# Mutating a nanobody against a braconid chemosensory protein

The target is a chemosensory protein from Braconidae: MKYYGVIVIGIVFAAVSCEELYSDKYDVLNVEEVLAHDELRDTYYNCFMDRGPCAEDADYWKGNFPEAVVTNCRKCTEWQKVAFDKIADWYSSHQPDNWNSLIDKMLQEAKARNIEDRK

The starting nanobody, numbered sequentially like the target: QVQLVESGGGLVQAGDSLRLACAASGITSRIKKMGWFRQAPGKEREYIARIKVSDGETYYADSVKGRYTISRDNAKNTAYLQMNSLKPEDTANYYCAAQVPIYPGSIFFVYLYWGQGTQVTVSS

Predicted complex (target, then binder):
């Protein structure tokens, strides 16, 4: 008498959803340290506002942050969601006028590039 | 769309108490948080307290923690700031602000609406 093991095909193979996420190349930045140092923080802000030069990481995010804002960070890594939450908390509390200006600029850029999908 | 009016400022002595009020009108259903800021002469504006509309969760800056209490009357759309044990360094113009999402469901909020401010002066 022989028993055959039958693999129960009742486990839905959860396809690893490879939604194209933003690059994690810069997910090593010490966001708290940047926010704590006025000159470095303001260098990033001025880059985003077209008022100063952009380092490589700032240039990457300047190009992608408009989409992140209007899509509610759909393509963000978990590290990036935490980082943007820290940045938003700091600016909205300490420099609300500068935060409003940045957000307005990001919305304008997303509109100009026809990026208005908020899924 | 939202208007905010502060009241309750004035001149008091060190150790006294004051209660500020911030009455919101207009499309107040958009408001997620109501916050209090202050600006002393020659200083940058300081974020001091806020209350979440949805659940009443509070935040206080270290400079006022234990002395100030923020609360809200949902029926009146009014936030209150109870200020106890006032010190001369609490002298400032006090501003109420309302935080709204940039669009429905957004995790990005802005303090878009601001009151005119109410002066608090604490003499020694």
């Amino acid at each position: 008498m022989k028993y055959y093991g039958v693999i129960v095909i009742g486990i839905v193979f959860a396809a690893v959803s490879c939604e194209e996420l933003y690059s994690d190349k810069y997910d090593v930045l010490n966001v708290e340290e940047v926010l704590a140092h006025d000159e470095l923080r303001d260098t990033y802000y001025n880059c985003f506002m077209d008022r100063g030069p952009c380092a490589e990481d700032a240039d990457y995010w300047k190009g992608n942050f408009p989409e992140a804002v209007v899509t509610n960070c759909r393509k963000c890594t978990e590290w990036q969601k935490v980082a943007f939450d820290k940045i938003a908390d700091w600016y909205s509390s300490h420099q609300p006028d500068n935060w409003n200006s940045l957000i307005d600029k990001m919305l304008q850029e997303a509109k100009a590039r026809n990026i208005e999908d908020r899924k | 769309q939202v208007q905010l009016v502060e009241s309750g400022g004035g001149l008091v002595q060190a150790g006294d108490s004051l209660r500020l009020a911030c009455a919101a009108s207009g499309i107040t259903s958009r408001i997620k948080k109501m916050g209090w800021f202050r600006q002393a002469p020659g200083k940058e504006r300081e974020y001091i307290a806020r209350i979440k509309v949805s659940d009443g969760e509070t935040y206080y800056a270290d400079s006022v923690k234990g002395r100030y209490t923020i609360s809200r009357d949902n029926a009146k759309n009014t936030a209150y700031l109870q200020m106890n044990s006032l010190k001369p360094e609490d002298t400032a113009n006090y501003y109420c602000a309302a935080q709204v999402p940039i669009y429905p469901g957004s995790i990005f909020f802005v303090y878009l609406y601001w009151g005119q401010g109410t002066q608090v002066t604490v003499s020694s």

Every structure and effect on binding here is computed, so treat each as a plausible estimate that has not been measured.

## The first half of CDR3

Problem: The starting nanobody cannot be placed reliably on the target, so its Ile102 has no known partners. What does I102P do?

Solution: The variant comes out behind in the prediction. Its placement is also uncertain, leaving no contacts to explain the result.

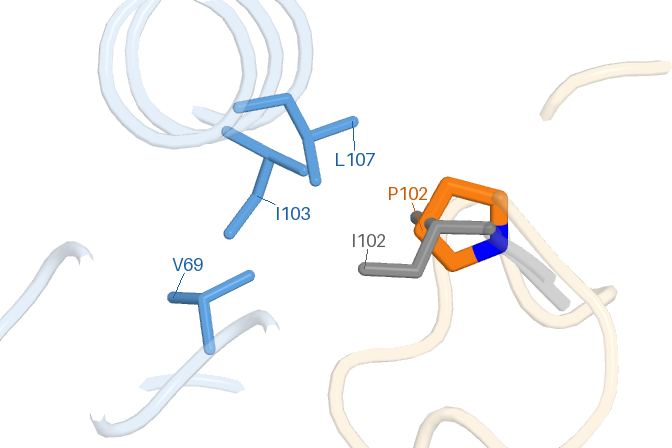
Mutation I102P near target Val69, Ile103 and Leu107, with the old side chain gray, the new one orange and target residues blue. Throughout, dashed lines are the polar contacts of just the one model drawn; some don't hold up in repeat predictions, and the text doesn't count them.

Problem: Binder Tyr103 likewise has no established contacts. How does Y103D, trading a ring for a short acid, fare?

Solution: It is predicted to be harmful. The complex remains unresolved, so the cause is unknown.

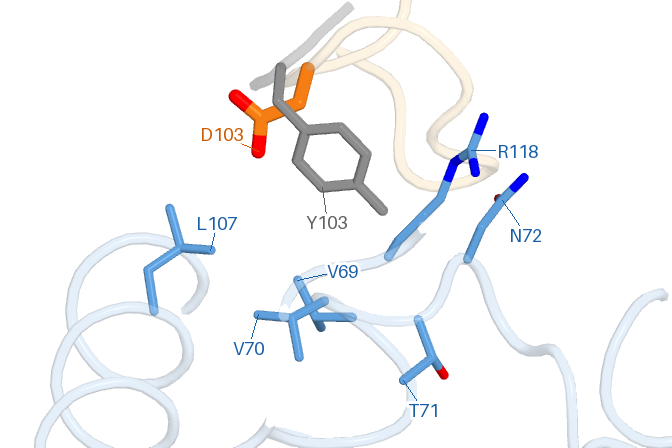
Y103D with target Val69, Val70, Thr71 and Asn72.

Problem: Binder Gln99, near the start of CDR3, has no defined partner either. What follows from Q99Y?

Solution: Predicted affinity rises, and this variant becomes the parent sequence. A credible binding arrangement appears, with Tyr99 against target Ser92. The ring may steady the loop's base, though one contact hardly explains the whole change.

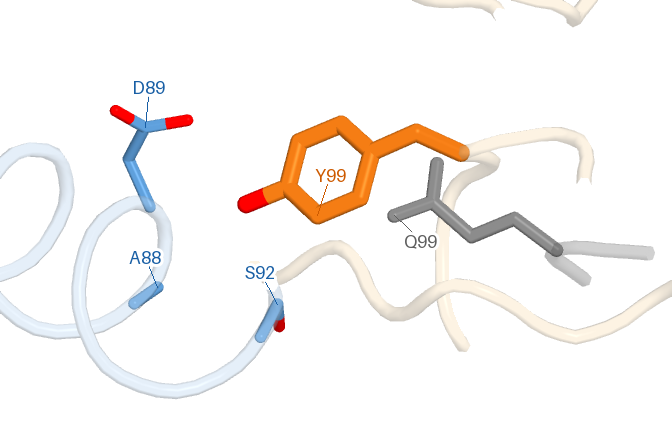
Q99Y with target Ala88, Asp89 and Ser92.

## Position 108 and the base of the loop

Problem: Binder Phe108 lies in a hydrophobic patch formed by target Phe65, Ala68, Val69, Cys73 and Phe84. What is the effect of F108L?

Solution: Predicted affinity falls sharply, and the nanobody's placement becomes uncertain again. Leucine is hydrophobic too, but may cover too little of the patch to hold this arrangement.

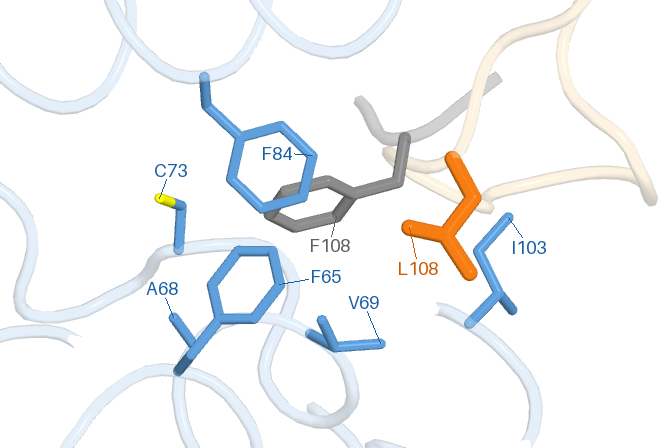
F108L with target Phe65, Ala68, Val69, Cys73 and Phe84.

Problem: F108V puts a smaller, branched side chain in place of the same ring. How does it compare with the parent sequence?

Solution: It comes out behind in the prediction, again without a dependable complex. Short reach is a plausible cause, but does not explain why valine costs less than leucine.

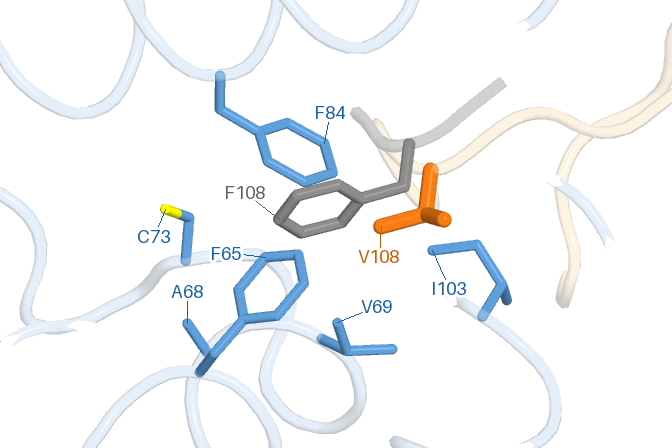
F108V with target Phe65, Ala68, Val69, Cys73 and Phe84.

Problem: Binder Tyr99 rests against target Ser92. What happens with Y99H, which offers a smaller, more polar ring?

Solution: The mutation is expected to hurt badly, and the binding arrangement is no longer clear. Having a ring is apparently not enough; tyrosine's size or hydroxyl may matter.

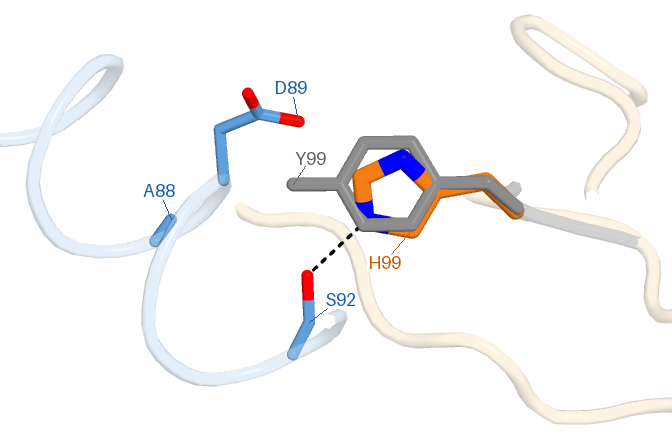
Y99H with target Ala88, Asp89 and Ser92.

Problem: F108R replaces the ring in the target's hydrophobic patch with a long, positively charged side chain. Which way does the prediction move?

Solution: The variant comes out ahead in the prediction and is the new parent sequence. Arg108 contacts target Cys73, Lys81 and Asp85, forming a salt bridge with Asp85.

The nanobody also shifts. Its Phe109 reaches target Phe65, and its Arg50 gains a salt bridge to target Asp89 and a hydrogen bond to Ser93. Binder Lys32 and Lys33 lose their salt bridges to Asp85 and Asp89, and binder Tyr103 loses a hydrogen bond to the target's Val69 backbone. Arginine probably suits a spot where nonpolar surface borders an acid, although the rearrangement may contribute too.

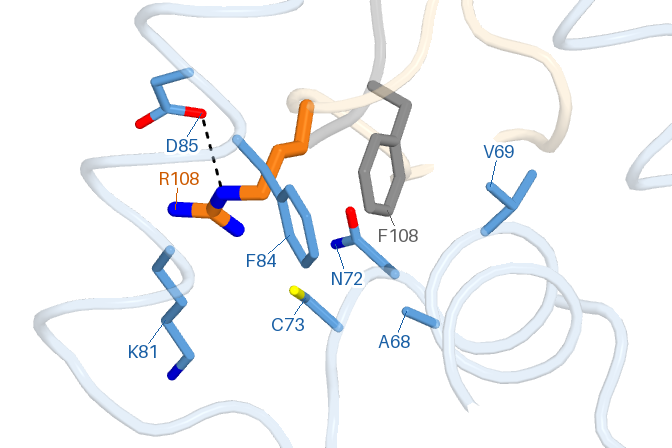
F108R with target Cys73, Lys81, Phe84 and Asp85.

Problem: Binder Tyr99 now only grazes target Ser92. What does the flexible side chain introduced by Y99M do?

Solution: Predicted affinity drops steeply, and no reliable placement remains. So light a contact cannot explain this. With glutamine and histidine also faring worse here, tyrosine may be supporting the loop's shape.

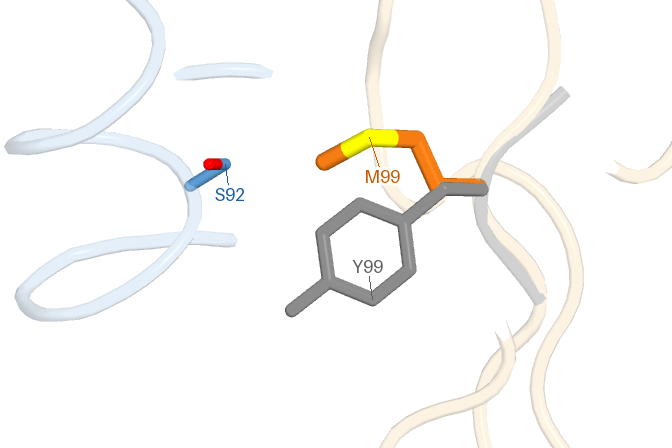
Y99M near target Ser92, with the variant laid onto the earlier design's pose.

## Hydrophobic contacts along CDR3

Problem: Binder Tyr111 lies along target Asn100, Ile103 and Asp104, and hydrogen-bonds to Asp104. Y111T keeps a hydroxyl on a shorter side chain. What is the result?

Solution: This mutation is predicted to be harmful. Thr111 just brushes Asn100, apparently too short to reach Asp104. A new hydrogen bond from binder Trp114 to target Asp97 does not make up the loss.

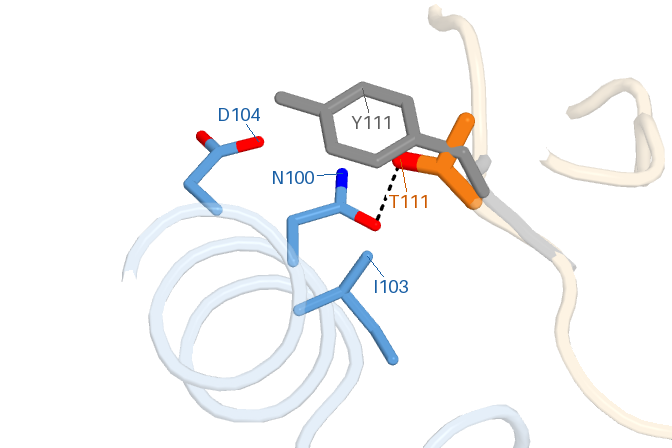
Y111T with target Asn100, Ile103 and Asp104.

Problem: Binder Phe109 nestles among target Phe65, Ala68, Val69, Cys73, Phe84 and Trp99. How does F109M fare?

Solution: It comes out far behind in the prediction. Met109 keeps Val69, Phe84 and Trp99 but loses the others, and binder Arg108 parts from target Cys73. A broad, rigid ring probably fills this aromatic-lined pocket better than a thin chain.

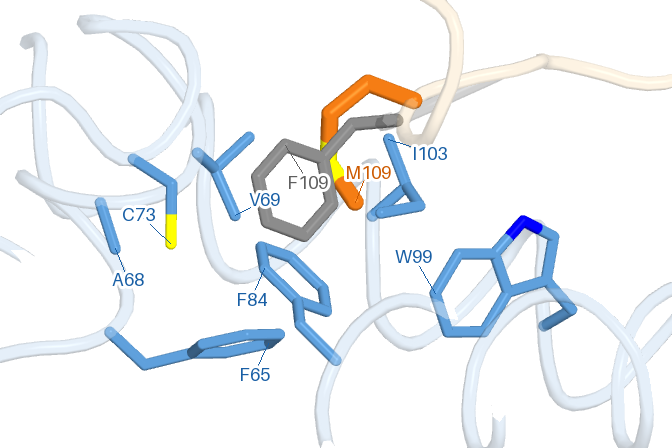
F109M with target Phe65, Ala68, Val69, Cys73, Phe84 and Trp99.

Problem: Binder Ile102 sits against target Ile103 and Leu107. What does the larger hydrophobic side chain of I102W bring?

Solution: It is expected to hurt severely, and the complex can no longer be modelled with confidence. Tryptophan may be too bulky. Proline also fared worse, suggesting that isoleucine's particular shape matters.

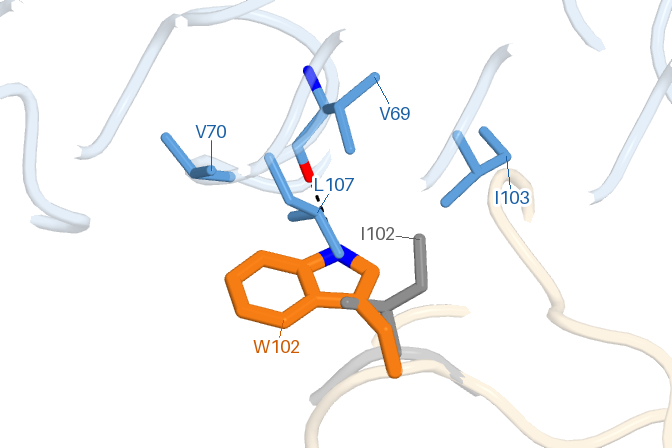
I102W with target Val69, Val70, Ile103 and Leu107.

Problem: Y111S puts a very small hydroxyl side chain where binder Tyr111 meets target Asn100, Ile103 and Asp104. Does it help or hurt?

Solution: Predicted affinity falls. Ser111 makes only faint contact with Asn100 and Ile103, and the bond to Asp104 is gone, although binder Phe109 now reaches target Ile103. As with threonine, a hydroxyl seems insufficient without the ring that carries it across the surface.

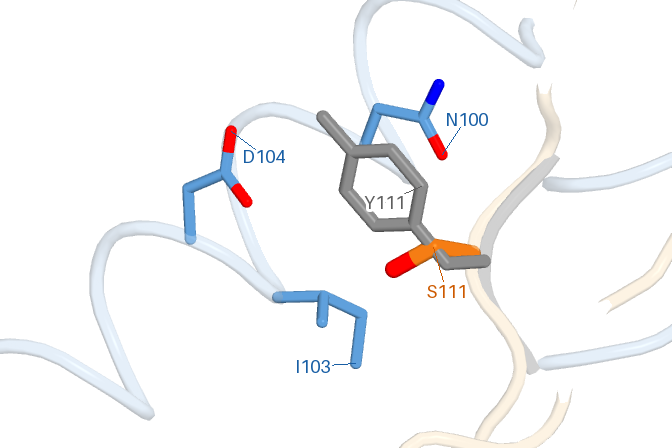
Y111S with target Asn100, Ile103 and Asp104.

## Backbone contacts and the middle of the loop

Problem: Binder Val110 meets target Trp99 through a backbone hydrogen bond. What does V110F do?

Solution: It is predicted to be helpful and joins the parent sequence. Phe110 keeps the same bond and adds no target contact, while binder Arg50 loses its links to target Asp89 and Ser93. The contacts do not explain the gain; the ring might stabilize the nanobody's own loop.

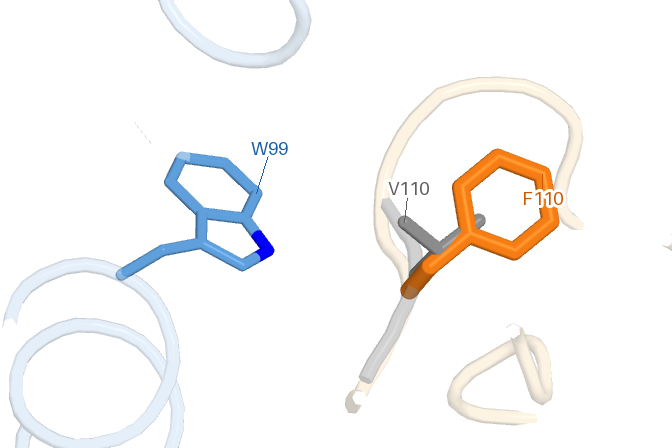
V110F with target Trp99.

Problem: Binder Ile107 makes a backbone hydrogen bond to target Asn72. What is expected of I107Y?

Solution: The mutation is predicted to be harmless but no improvement, so it is not kept. Tyr107 has only a glancing contact with Asn72, while binder Tyr103 gains a hydrogen bond to target Asp117. These changes may cancel.

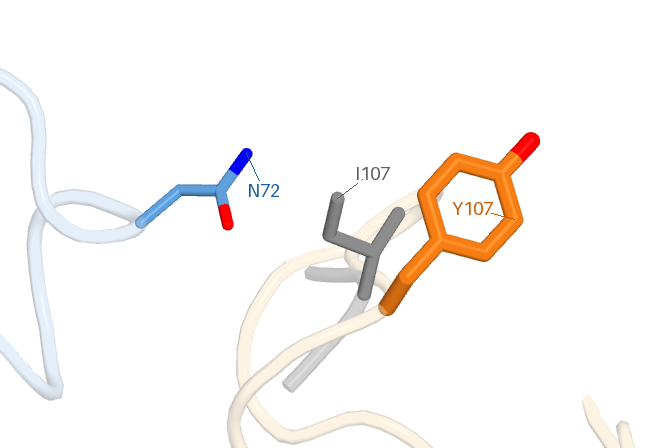
I107Y with target Asn72.

Problem: Binder Tyr103 spreads across target Val70, Thr71, Asn72 and Asp117. How does Y103R compare?

Solution: Predicted affinity stays about level, and the parent sequence stands. Arg103 retains only Val70 and forms no salt bridge with Asp117. Binder Arg108 gains a backbone hydrogen bond to target Asn72, which binder Phe109 now touches too, perhaps compensating.

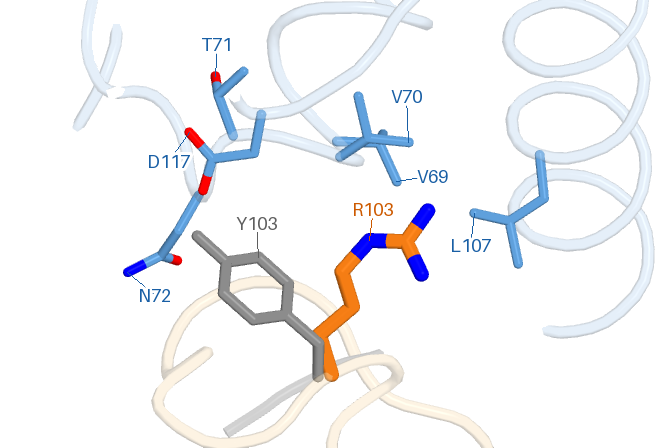
Y103R with target Val70, Thr71, Asn72 and Asp117.

Problem: Binder Arg108 lies against target Cys73, Lys81, Phe84 and Asp85, with a salt bridge to Asp85. What follows when R108D reverses its charge?

Solution: The variant comes out well behind in the prediction. Asp108 contacts only Asp85, putting two negative charges together. Repulsion and the loss of arginine's long reach probably both contribute.

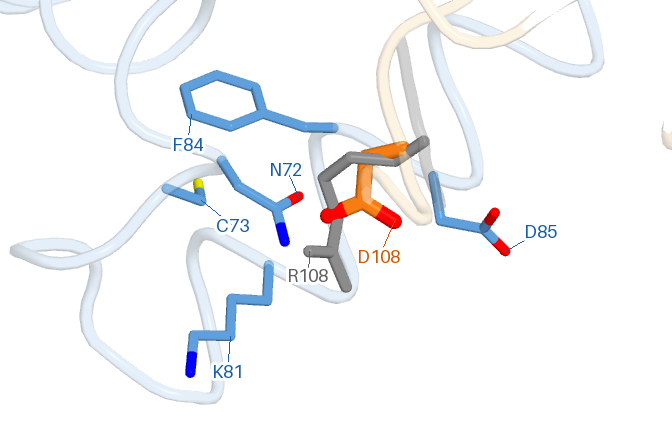
R108D with target Cys73, Lys81, Phe84 and Asp85.

## What the target wants

The best design carries Q99Y, F108R and V110F. It comes out far ahead of the start in the prediction, with a confidently modelled interface.

Its sequence is: QVQLVESGGGLVQAGDSLRLACAASGITSRIKKMGWFRQAPGKEREYIARIKVSDGETYYADSVKGRYTISRDNAKNTAYLQMNSLKPEDTANYYCAAYVPIYPGSIRFFYLYWGQGTQVTVSS

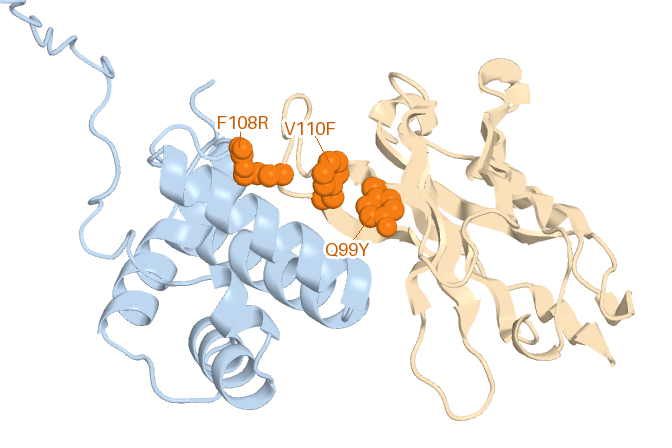
The whole final complex, with the target pale blue, the binder pale orange and side chains that differ from the start as orange spheres.

CDR3 carries most of the interface, with framework Phe37 and Trp114 against target Pro96 and framework Tyr47 against target Ser93. The predictions favor binder Phe109 in the hydrophobic pocket around target Phe65, Val69 and Phe84, beside a long, positive Arg108 that reaches target Asp85. They also favor binder Tyr111 spanning to target Asp104, and a compact Ile102 against target Ile103 and Leu107.

Aromatic rings are preferred at binder positions 99 (tyrosine) and 110 (phenylalanine), for reasons the contacts leave open. Backbone hydrogen bonds tie the loop to target Asn72, Trp99 and Asn100. Binder positions 103 and 107 allow some latitude, accepting arginine and tyrosine respectively, though aspartate at 103 fared worse in the starting design.

In the binder, the predictions argue against an acid or a short aliphatic side chain at 108, methionine at 109, small hydroxyl side chains at 111, proline or tryptophan at 102, and histidine or methionine at 99.